# Redesigning a minibinder against a Solanum Gag-pol polyprotein

The binder covered a largely helical surface on the target, a sequence from a Solanum Gag-pol polyprotein that may represent a single domain. This surface mixed aromatic and aliphatic side chains with polar ones, and was bordered by a loop and the C-terminal tail. All structures and binding effects described here were computational predictions, not measurements.

Target sequence: MVAPMNPNVGTVAVRVRDFTRMNPHKFYGSKIEEDPQEFIDEVYKILVIMGVTLVEKAELAAYQLKWVAQIWFNQWKEARPEEAGPIEWERFKSAFLIDFSL

Starting binder, 63 residues: NKKHREEFRQIAKFINKLKNNKDFSKKELKEIEKELKKLIKSATSKIAKKIFKELLEFAKSLR

Computed backbone of the complex, before any changes:
Amino acid sequence: MVAPMNPNVGTVAVRVRDFTRMNPHKFYGSKIEEDPQEFIDEVYKILVIMGVTLVEKAELAAYQLKWVAQIWFNQWKEARPEEAGPIEWERFKSAFLIDFSL
Amino acid sequence: NKKHREEFRQIAKFINKLKNNKDFSKKELKEIEKELKKLIKSATSKIAKKIFKELLEFAKSLR
């Protein structure tokens, strides 16, 4: 694997630990009052501070999806073509907002 | 997409209904299956449609 460009690269467990310690919002997908754009904006700001790659940004944001939103993510991930490559931030953000934005 | 968002709200409704009730009558299960079949037919989100199909299969397993 080519070395990541971001000097803050570590194990997945360390990245998840650091991200969750910053107490990012969770998104459940069950209520109309949940604002998907606010979720995306907040999570993105935290992920930029952490200096993670675009692929890591998508992975960590998905970690904050709970309940219905977690089921959505698993089904969306399964539905992607085999050759689609790794999920990166813009693909995650686009798919998420398509399904959850009003 | 407002239609997609409403479909995911309906998914939450059915998950709560099926998760929180251990005893469904035959009549109740038929109504749940009928509603899920309508939602599958009308769903516009590809992902929501997949989830409704799985919920229908789960409801059938409770017979």

The starting binder met the target mainly through helices 1 and 3. Along helix 1, Arg5 hydrogen-bonded to the target's backbone, Phe8 lay among the target's Val68, Trp72, Asp99 and Phe100, and Ile15 rested against its Trp67. Helix 3 ran past the target's Gln75. In each round, a script made changes to the baseline, the best design up to that point.

## Round 1: F8I+I51Y

F8I+I51Y scored far below the starting design. The binder's Phe8 had contacted the target's Val68, Trp72, Asp99 and Phe100, while its Ile51 had met the target's Ile71 and Gln75. The variant could not be placed reliably on the target. Removing a flat ring at one site and adding bulk at the other may each have spoiled the fit.

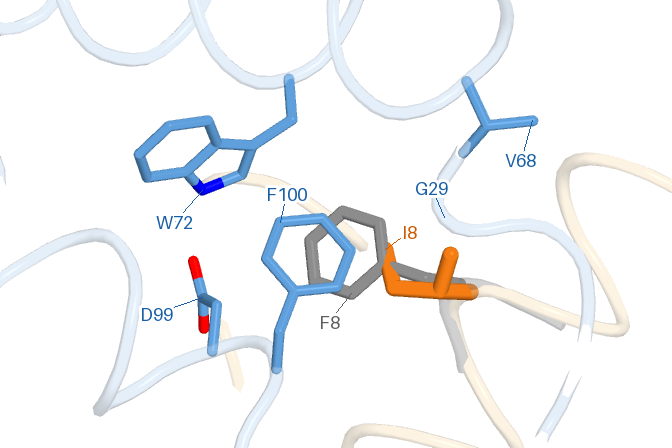
F8I near the target's Val68, Trp72, Asp99 and Phe100, overlaid on the earlier pose, with the old side chain gray, the new one orange and target residues blue. Each close-up shows one of several predicted models, with close polar atoms joined by dashes; the text follows the consensus of the predictions, so the two can differ.

## Round 2: A12G+E54K

A12G+E54K ranked higher and became the baseline. The binder's Ala12 had rested against the target's Ser30, whereas Gly12 only grazed Ser30, Trp67 and Val68. In helix 3, Glu54's hydrogen bond to the target's Gln75 gave way to packing by Lys54. The binder's Lys19 also reached the target's Trp67, although Arg5 stopped packing against the target's Ile32. Glycine may have let helix 1 settle closer, and lysine may have suited the target's nearby Glu78, but their contributions were not separated.

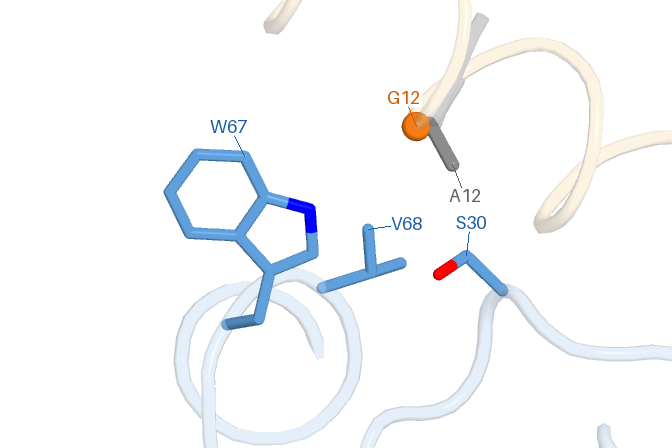
A12G beside the target's Ser30, Trp67 and Val68.

## Round 3: G12Q+I15M

The calculation strongly disfavored G12Q+I15M. No dependable complex emerged to compare with the baseline, in which the binder's Ile15 touched the target's Trp67. Gly12 had already skimmed the target without a side chain, so crowding by glutamine was a plausible cause.

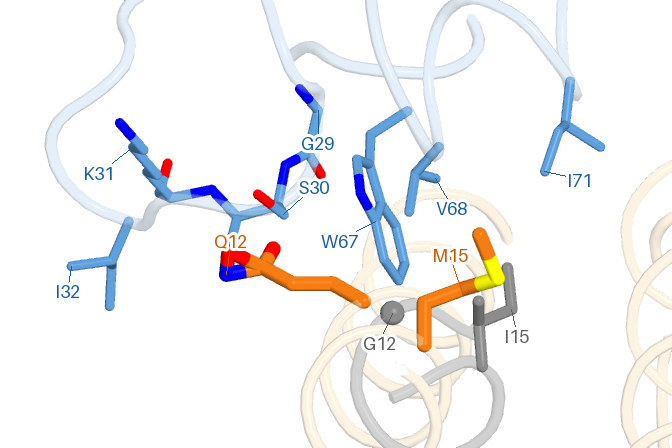
G12Q+I15M near the target's Ser30, Trp67, Val68 and Ile71.

## Round 4: F8L+K19I+I51W

F8L+K19I+I51W ranked far lower, and its binding mode was uncertain. The changes removed the binder's Phe8 ring, shortened the side chain that had reached the target's Trp67, and introduced a large indole where Ile51 had met the target's Ile71 and Gln75. All were hydrophobic replacements, suggesting that hydrophobicity could not substitute for shape.

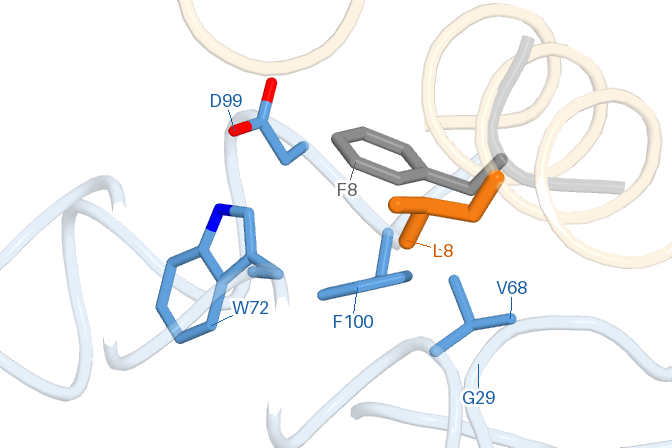
F8L overlaid on the earlier pose, near the target's Val68, Trp72, Asp99 and Phe100.

## Round 5: K2R+I15M+I47T

K2R+I15M+I47T scored above the baseline and replaced it. The binder's Met15 kept Ile15's contact with the target's Trp67 and extended to Val68 and Ile71, as a flexible nonpolar chain can. Thr47 preserved Ile47's contacts with the target's Trp72, Gln75 and Trp76, while Arg2 touched the target's Leu102 more lightly than Lys2 had.

Elsewhere in the binder, Lys54 formed a hydrogen bond to the target's Gln75 and a salt bridge with its Glu78, and Lys50 came to rest against Gln75. Arg5 lost its bond to the target's Ile32 backbone. No single change could be credited, but methionine's acceptance here pointed to G12Q as the likelier problem in round 3.

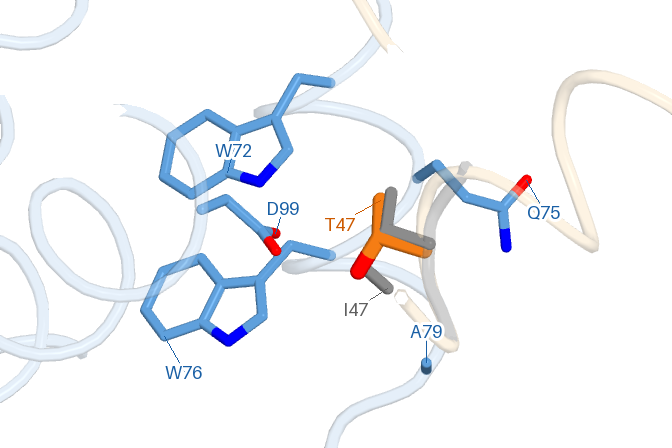
I47T beside the target's Trp72, Gln75 and Trp76.

## Round 6: R5Y+K50Q

R5Y+K50Q scored about level with the baseline and was not adopted. The binder's Arg5 had hydrogen-bonded to the backbone of the target's Lys31, Glu34 and Phe100, whereas Tyr5 retained only packing against Leu102. Gln50 touched the target's Gln75 as Lys50 had. Meanwhile, the binder's Arg9 bonded to the target's Ser30 backbone and leaned on its Ile32, possibly compensating for the lost arginine.

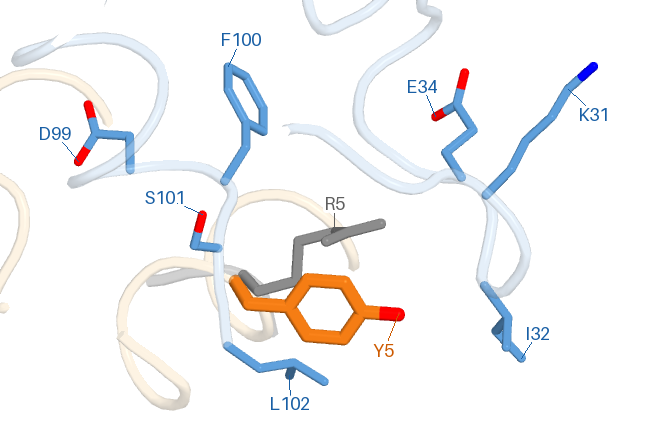
R5Y near the target's Lys31, Glu34, Phe100 and Leu102.

## Round 7: R5K+N16Y

R5K+N16Y was heavily disfavored. The binder's Lys5 kept a hydrogen bond to the target's Phe100 backbone but lost those to Lys31 and Glu34. Tyr16, like Asn16, only brushed the target's Trp67. The binder's Arg9 again touched the target's Ile32, this time without bonding to Ser30. Positive charge alone apparently could not replace arginine's broad guanidinium group, though N16Y may have contributed.

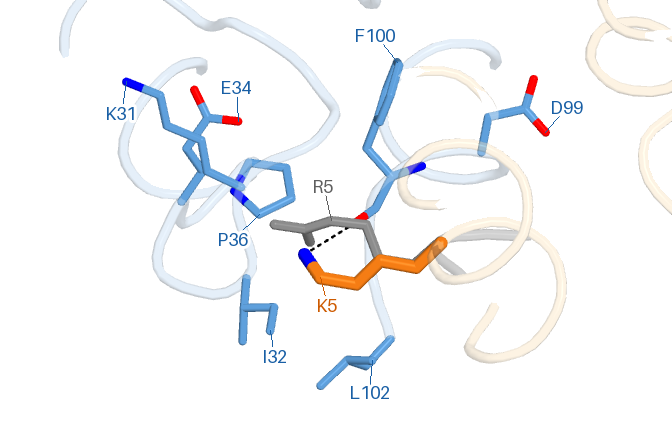
R5K near the target's Lys31, Glu34, Phe100 and Leu102.

## Round 8: R9P+K54E

R9P+K54E fell far below the baseline in the ranking. The binder's Pro9 made firmer contact with the target's Ser30 than Arg9 had and reached Ile32, but proline tends to distort a helix. Consistent with that, the binder's Asn1 and Arg5 lost hydrogen bonds to the target's Ser101 and Glu34, respectively. Glu54 still bonded to the target's Gln75, but exchanged the salt bridge with Glu78 for probable repulsion.

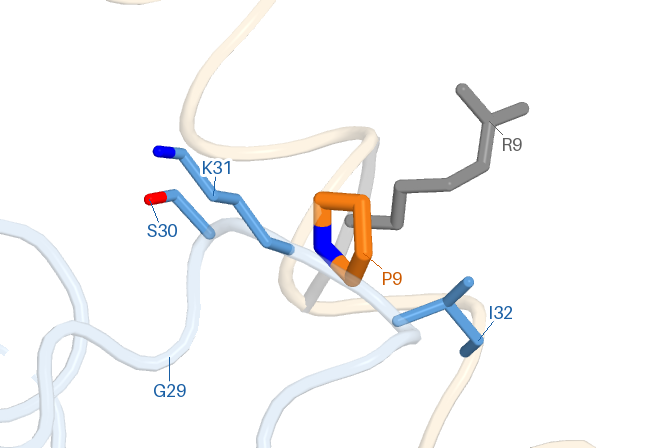
R9P beside the target's Ser30 and Ile32.

## Round 9: R5G+R9N+K54Q

With R5G+R9N+K54Q, the design scored far lower. The binder's Gly5 formed main-chain bonds to the target's Asp99 and Ser101, but Arg5's side-chain contacts were gone, and Asn9 only skimmed the target's loop. Gln54 retained the bond to the target's Gln75 without the Glu78 salt bridge. Removing these positive charges probably cost more than the main-chain bonds restored.

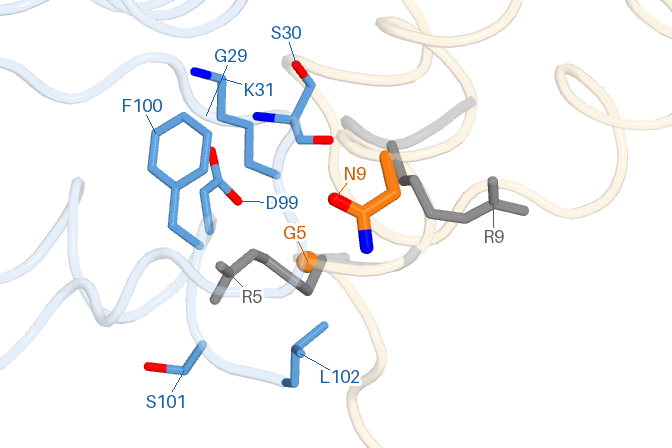
R5G+R9N near the target's Ser30, Lys31, Asp99 and Ser101.

## Round 10: R2S+H4I

R2S+H4I ranked lower than the baseline. The binder's Ser2 remained marginal, as Arg2 had been. Ile4 still touched the target's Asp99 but could not reproduce His4's hydrogen bonds to that residue and the Ile98 backbone. The binder's Ser45 also lost its bond to Asp99, although Asn1 gained one to the target's Leu102. Depriving the aspartate of polar partners was a likely cost.

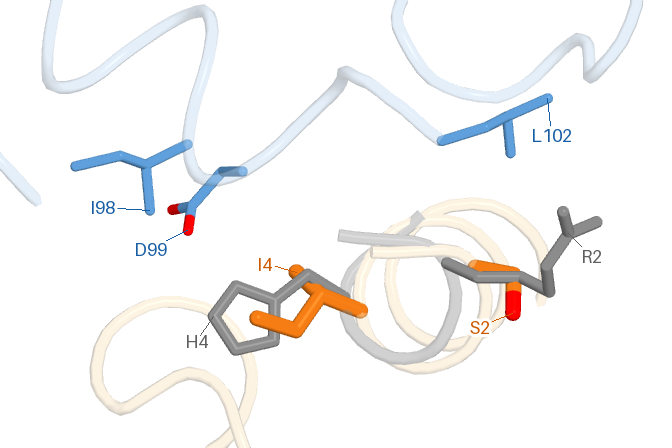
R2S+H4I near the target's Ile98, Asp99 and Leu102.

## Round 11: I11M+K54F

The calculation ranked I11M+K54F far lower and found no trustworthy pose for it. The binder's Ile11 had lain against the target's Val68, and Lys54 had bonded to the target's Gln75 and Glu78. Phenylalanine could make neither polar interaction, and the longer methionine may have fitted poorly, but the cause remained unresolved.

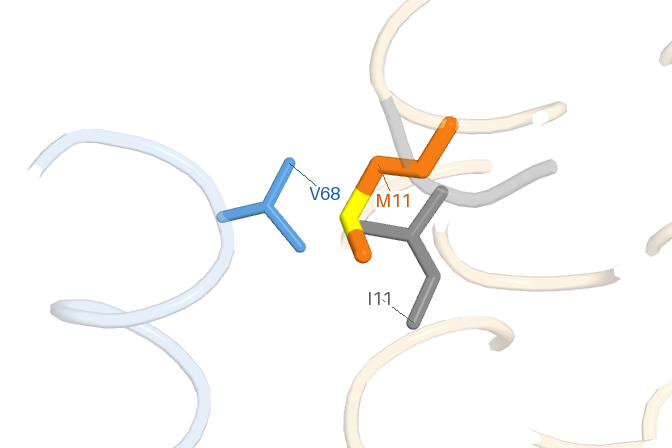
I11M beside the target's Val68.

## Round 12: R5A+R9K+I51L

R5A+R9K+I51L scored well below the baseline, a large drop. The binder's Ala5 touched the target's Phe100 and made a main-chain bond to Asp99, but lacked Arg5's bonds to the target's loop. Lys9 rested against the target's Ser30, and Leu51 kept Ile51's contacts with the target's Ile71 and Gln75. Position 5 therefore seemed the likeliest source of the loss.

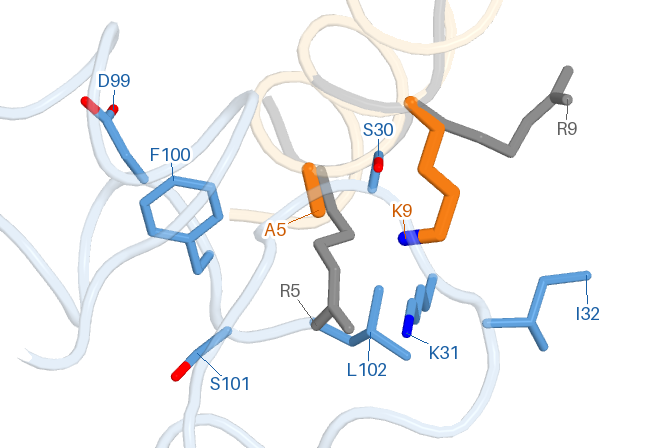
R5A+R9K near the target's Ser30, Lys31, Asp99 and Phe100.

## Round 13: F8L+I51R

F8L+I51R was strongly disfavored, with no reliable placement on the target. The binder's Leu8 offered less surface than Phe8 had presented to the target's Trp72 and Phe100, while Arg51 put a long, charged chain where isoleucine had met the target's Ile71. As in rounds 1 and 4, the effects of these positions could not be separated.

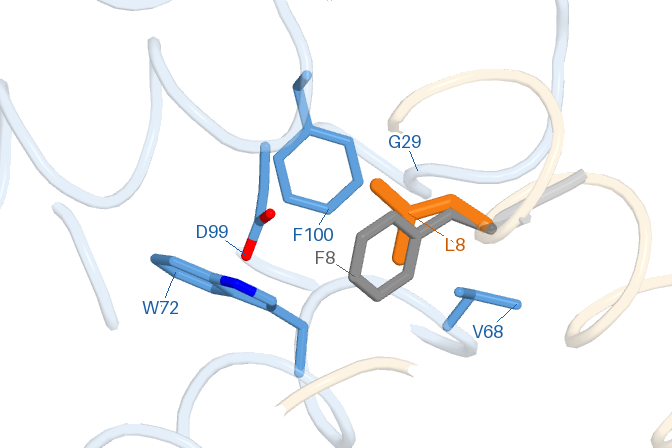
F8L overlaid on the earlier pose, beside the target's Val68, Trp72, Asp99 and Phe100.

## Round 14: N1H+F8W

N1H+F8W ranked far beneath the baseline, and the modelled complex was unreliable. The binder's Asn1 had bonded to the target's Ser101 through its main chain, which histidine could in principle also do. Suspicion thus fell on the binder's Trp8, which was aromatic but perhaps too large for the space between the target's Val68, Trp72 and Phe100.

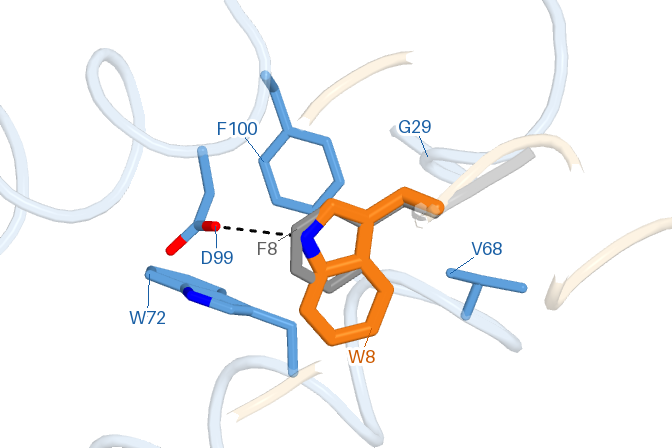
F8W among the target's Val68, Trp72, Asp99 and Phe100.

## Round 15: N16I+S45R+T47Y

N16I+S45R+T47Y scored far lower and yielded no credible binding mode. The binder's Asn16 had been peripheral, but Ser45 had hydrogen-bonded to the target's Asp99 and Thr47 had nestled against the target's Trp72, Gln75 and Trp76. Much larger residues at these close contacts may have held the proteins apart.

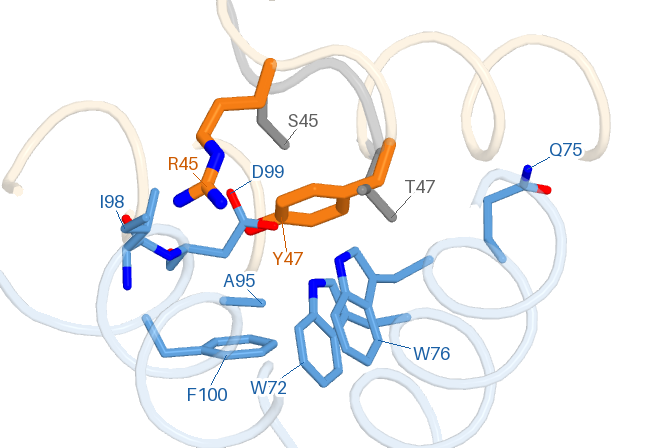
S45R+T47Y overlaid on the earlier pose, near the target's Trp72, Gln75, Trp76 and Asp99.

## Round 16: R9I+K50A

R9I+K50A was favored by the calculation and was carried forward. Where the binder's Arg9 had only grazed the target's Gly29 and Ser30, Ile9 sat against Ser30 and Lys31. Ala50 kept contact with the target's Gln75 despite its small size. The binder's Arg5 also regained both packing and a hydrogen bond with the target's Ile32. A compact nonpolar neighbor may have helped seat Arg5 against the loop, although K50A could have shared in the gain.

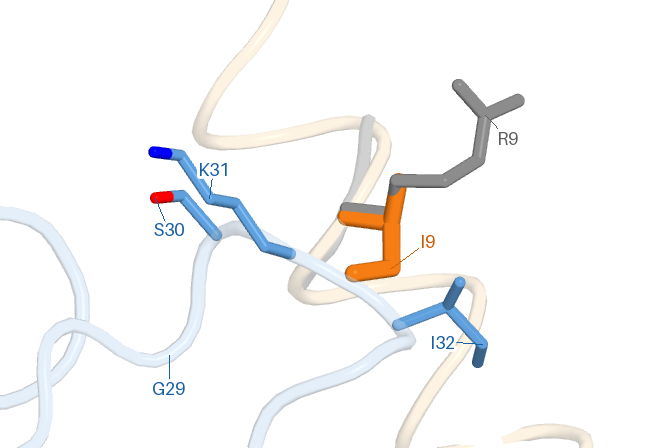
R9I beside the target's Gly29, Ser30, Lys31 and Ile32.

## Round 17: R5Y+F8Y

R5Y+F8Y scored below the new baseline. The binder's Tyr8 preserved Phe8's contacts and added a hydrogen bond to the target's Asp99. Tyr5 bonded to the target's Lys31 backbone but lost Arg5's bonds to Ile32, Glu34 and Phe100. Unlike in round 6, the binder had no Arg9 to compensate, which might explain the decline, though a cost from F8Y was not excluded.

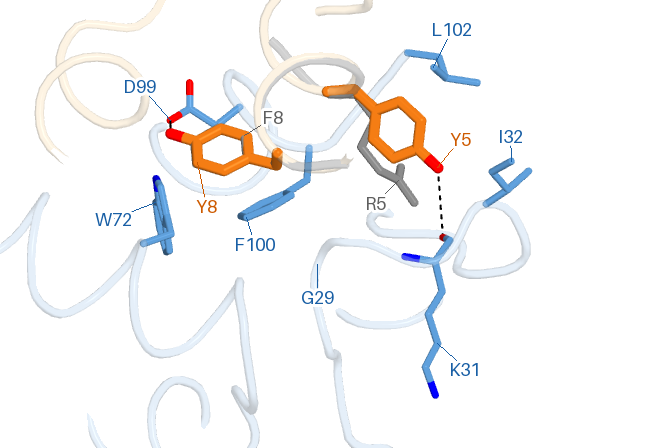
R5Y+F8Y near the target's Lys31, Trp72, Asp99 and Phe100.

## Round 18: N1E+H4K+S45H

N1E+H4K+S45H ranked much lower. The binder's Glu1 made no persistent target contact, whereas Asn1 had formed main-chain bonds to the target's Ile98 and Ser101. Lys4 lost His4's hydrogen bonds and only brushed the target's Ile98 and Asp99, although His45 kept Ser45's bond to Asp99. The binder's Arg5 also lost bonds to the target's Ile32 and Asp99, suggesting that the start of helix 1 had loosened.

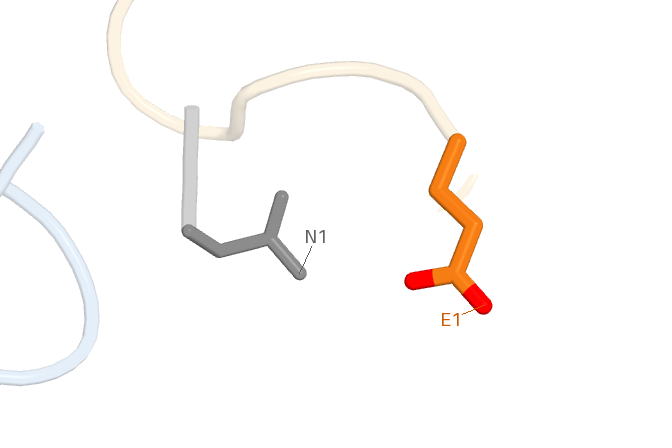
N1E, with the old binder overlaid on the new pose and no target residue close enough to be drawn.

## Round 19: R5M+I11T

R5M+I11T scored far below the baseline. The binder's Met5 lay against the target's Gly29, Phe100 and Leu102 but made none of Arg5's hydrogen bonds. The smaller, more polar Thr11 largely lost Ile11's contact with the target's Val68. The binder's Ser45, Thr47 and Ala50 also lost contacts, so the disturbance appeared to extend beyond helix 1.

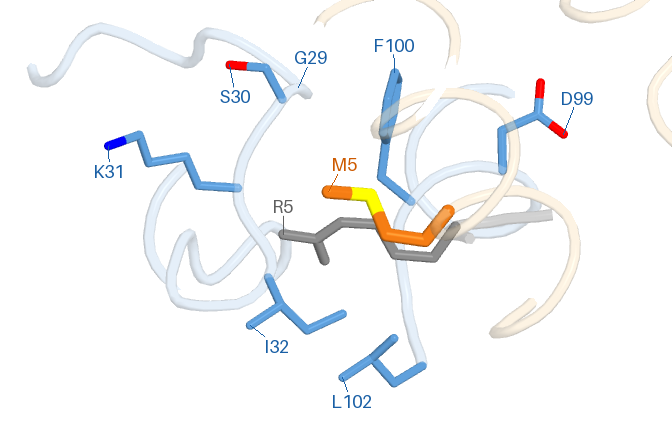
R5M near the target's Gly29, Lys31, Phe100 and Leu102.

## The final design

The best design came from round 16 and carried K2R+R9I+A12G+I15M+I47T+K50A+E54K. It scored far above the starting binder, and its interface was predicted with confidence.

Final sequence: NRKHREEFIQIGKFMNKLKNNKDFSKKELKEIEKELKKLIKSATSKTAKAIFKKLLEFAKSLR

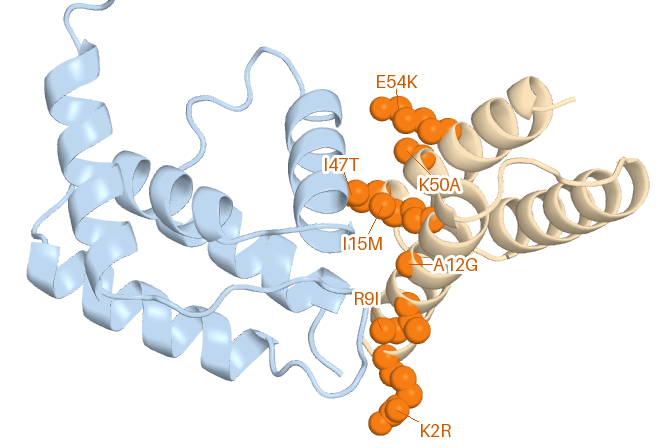
The final complex, with the target pale blue, the binder pale orange and side chains differing from the start shown as orange spheres.

## What the target wants from a binder

Because changes were always combined, these preferences remained inferences. The predictions favored phenylalanine at binder position 8, against the target's Val68, Trp72 and Phe100, with tyrosine the only tested substitute that retained a reliable pose. They favored arginine at position 5 to bond with the backbone of the target's loop and Phe100, and His4 and Ser45 as polar partners for the target's Asp99.

Further along the binder's helix 1, the favored arrangement was nonpolar Ile9 against the target's loop, Ile11 against its Val68, a minimal residue at position 12 and Met15 across its Trp67, Val68 and Ile71. On helix 3, the predictions favored compact side chains at positions 47, 50 and 51 around the target's Gln75, with Lys54 opposite its Glu78.

The calculation disfavored variants with bulky residues at binder positions 12, 47 or 51, aliphatic residues or tryptophan at position 8, proline within helix 1, or loss of the positive charge at position 54. Replacing the binder's Arg5 was tolerated only when Arg9 took up a hydrogen bond to the target's loop.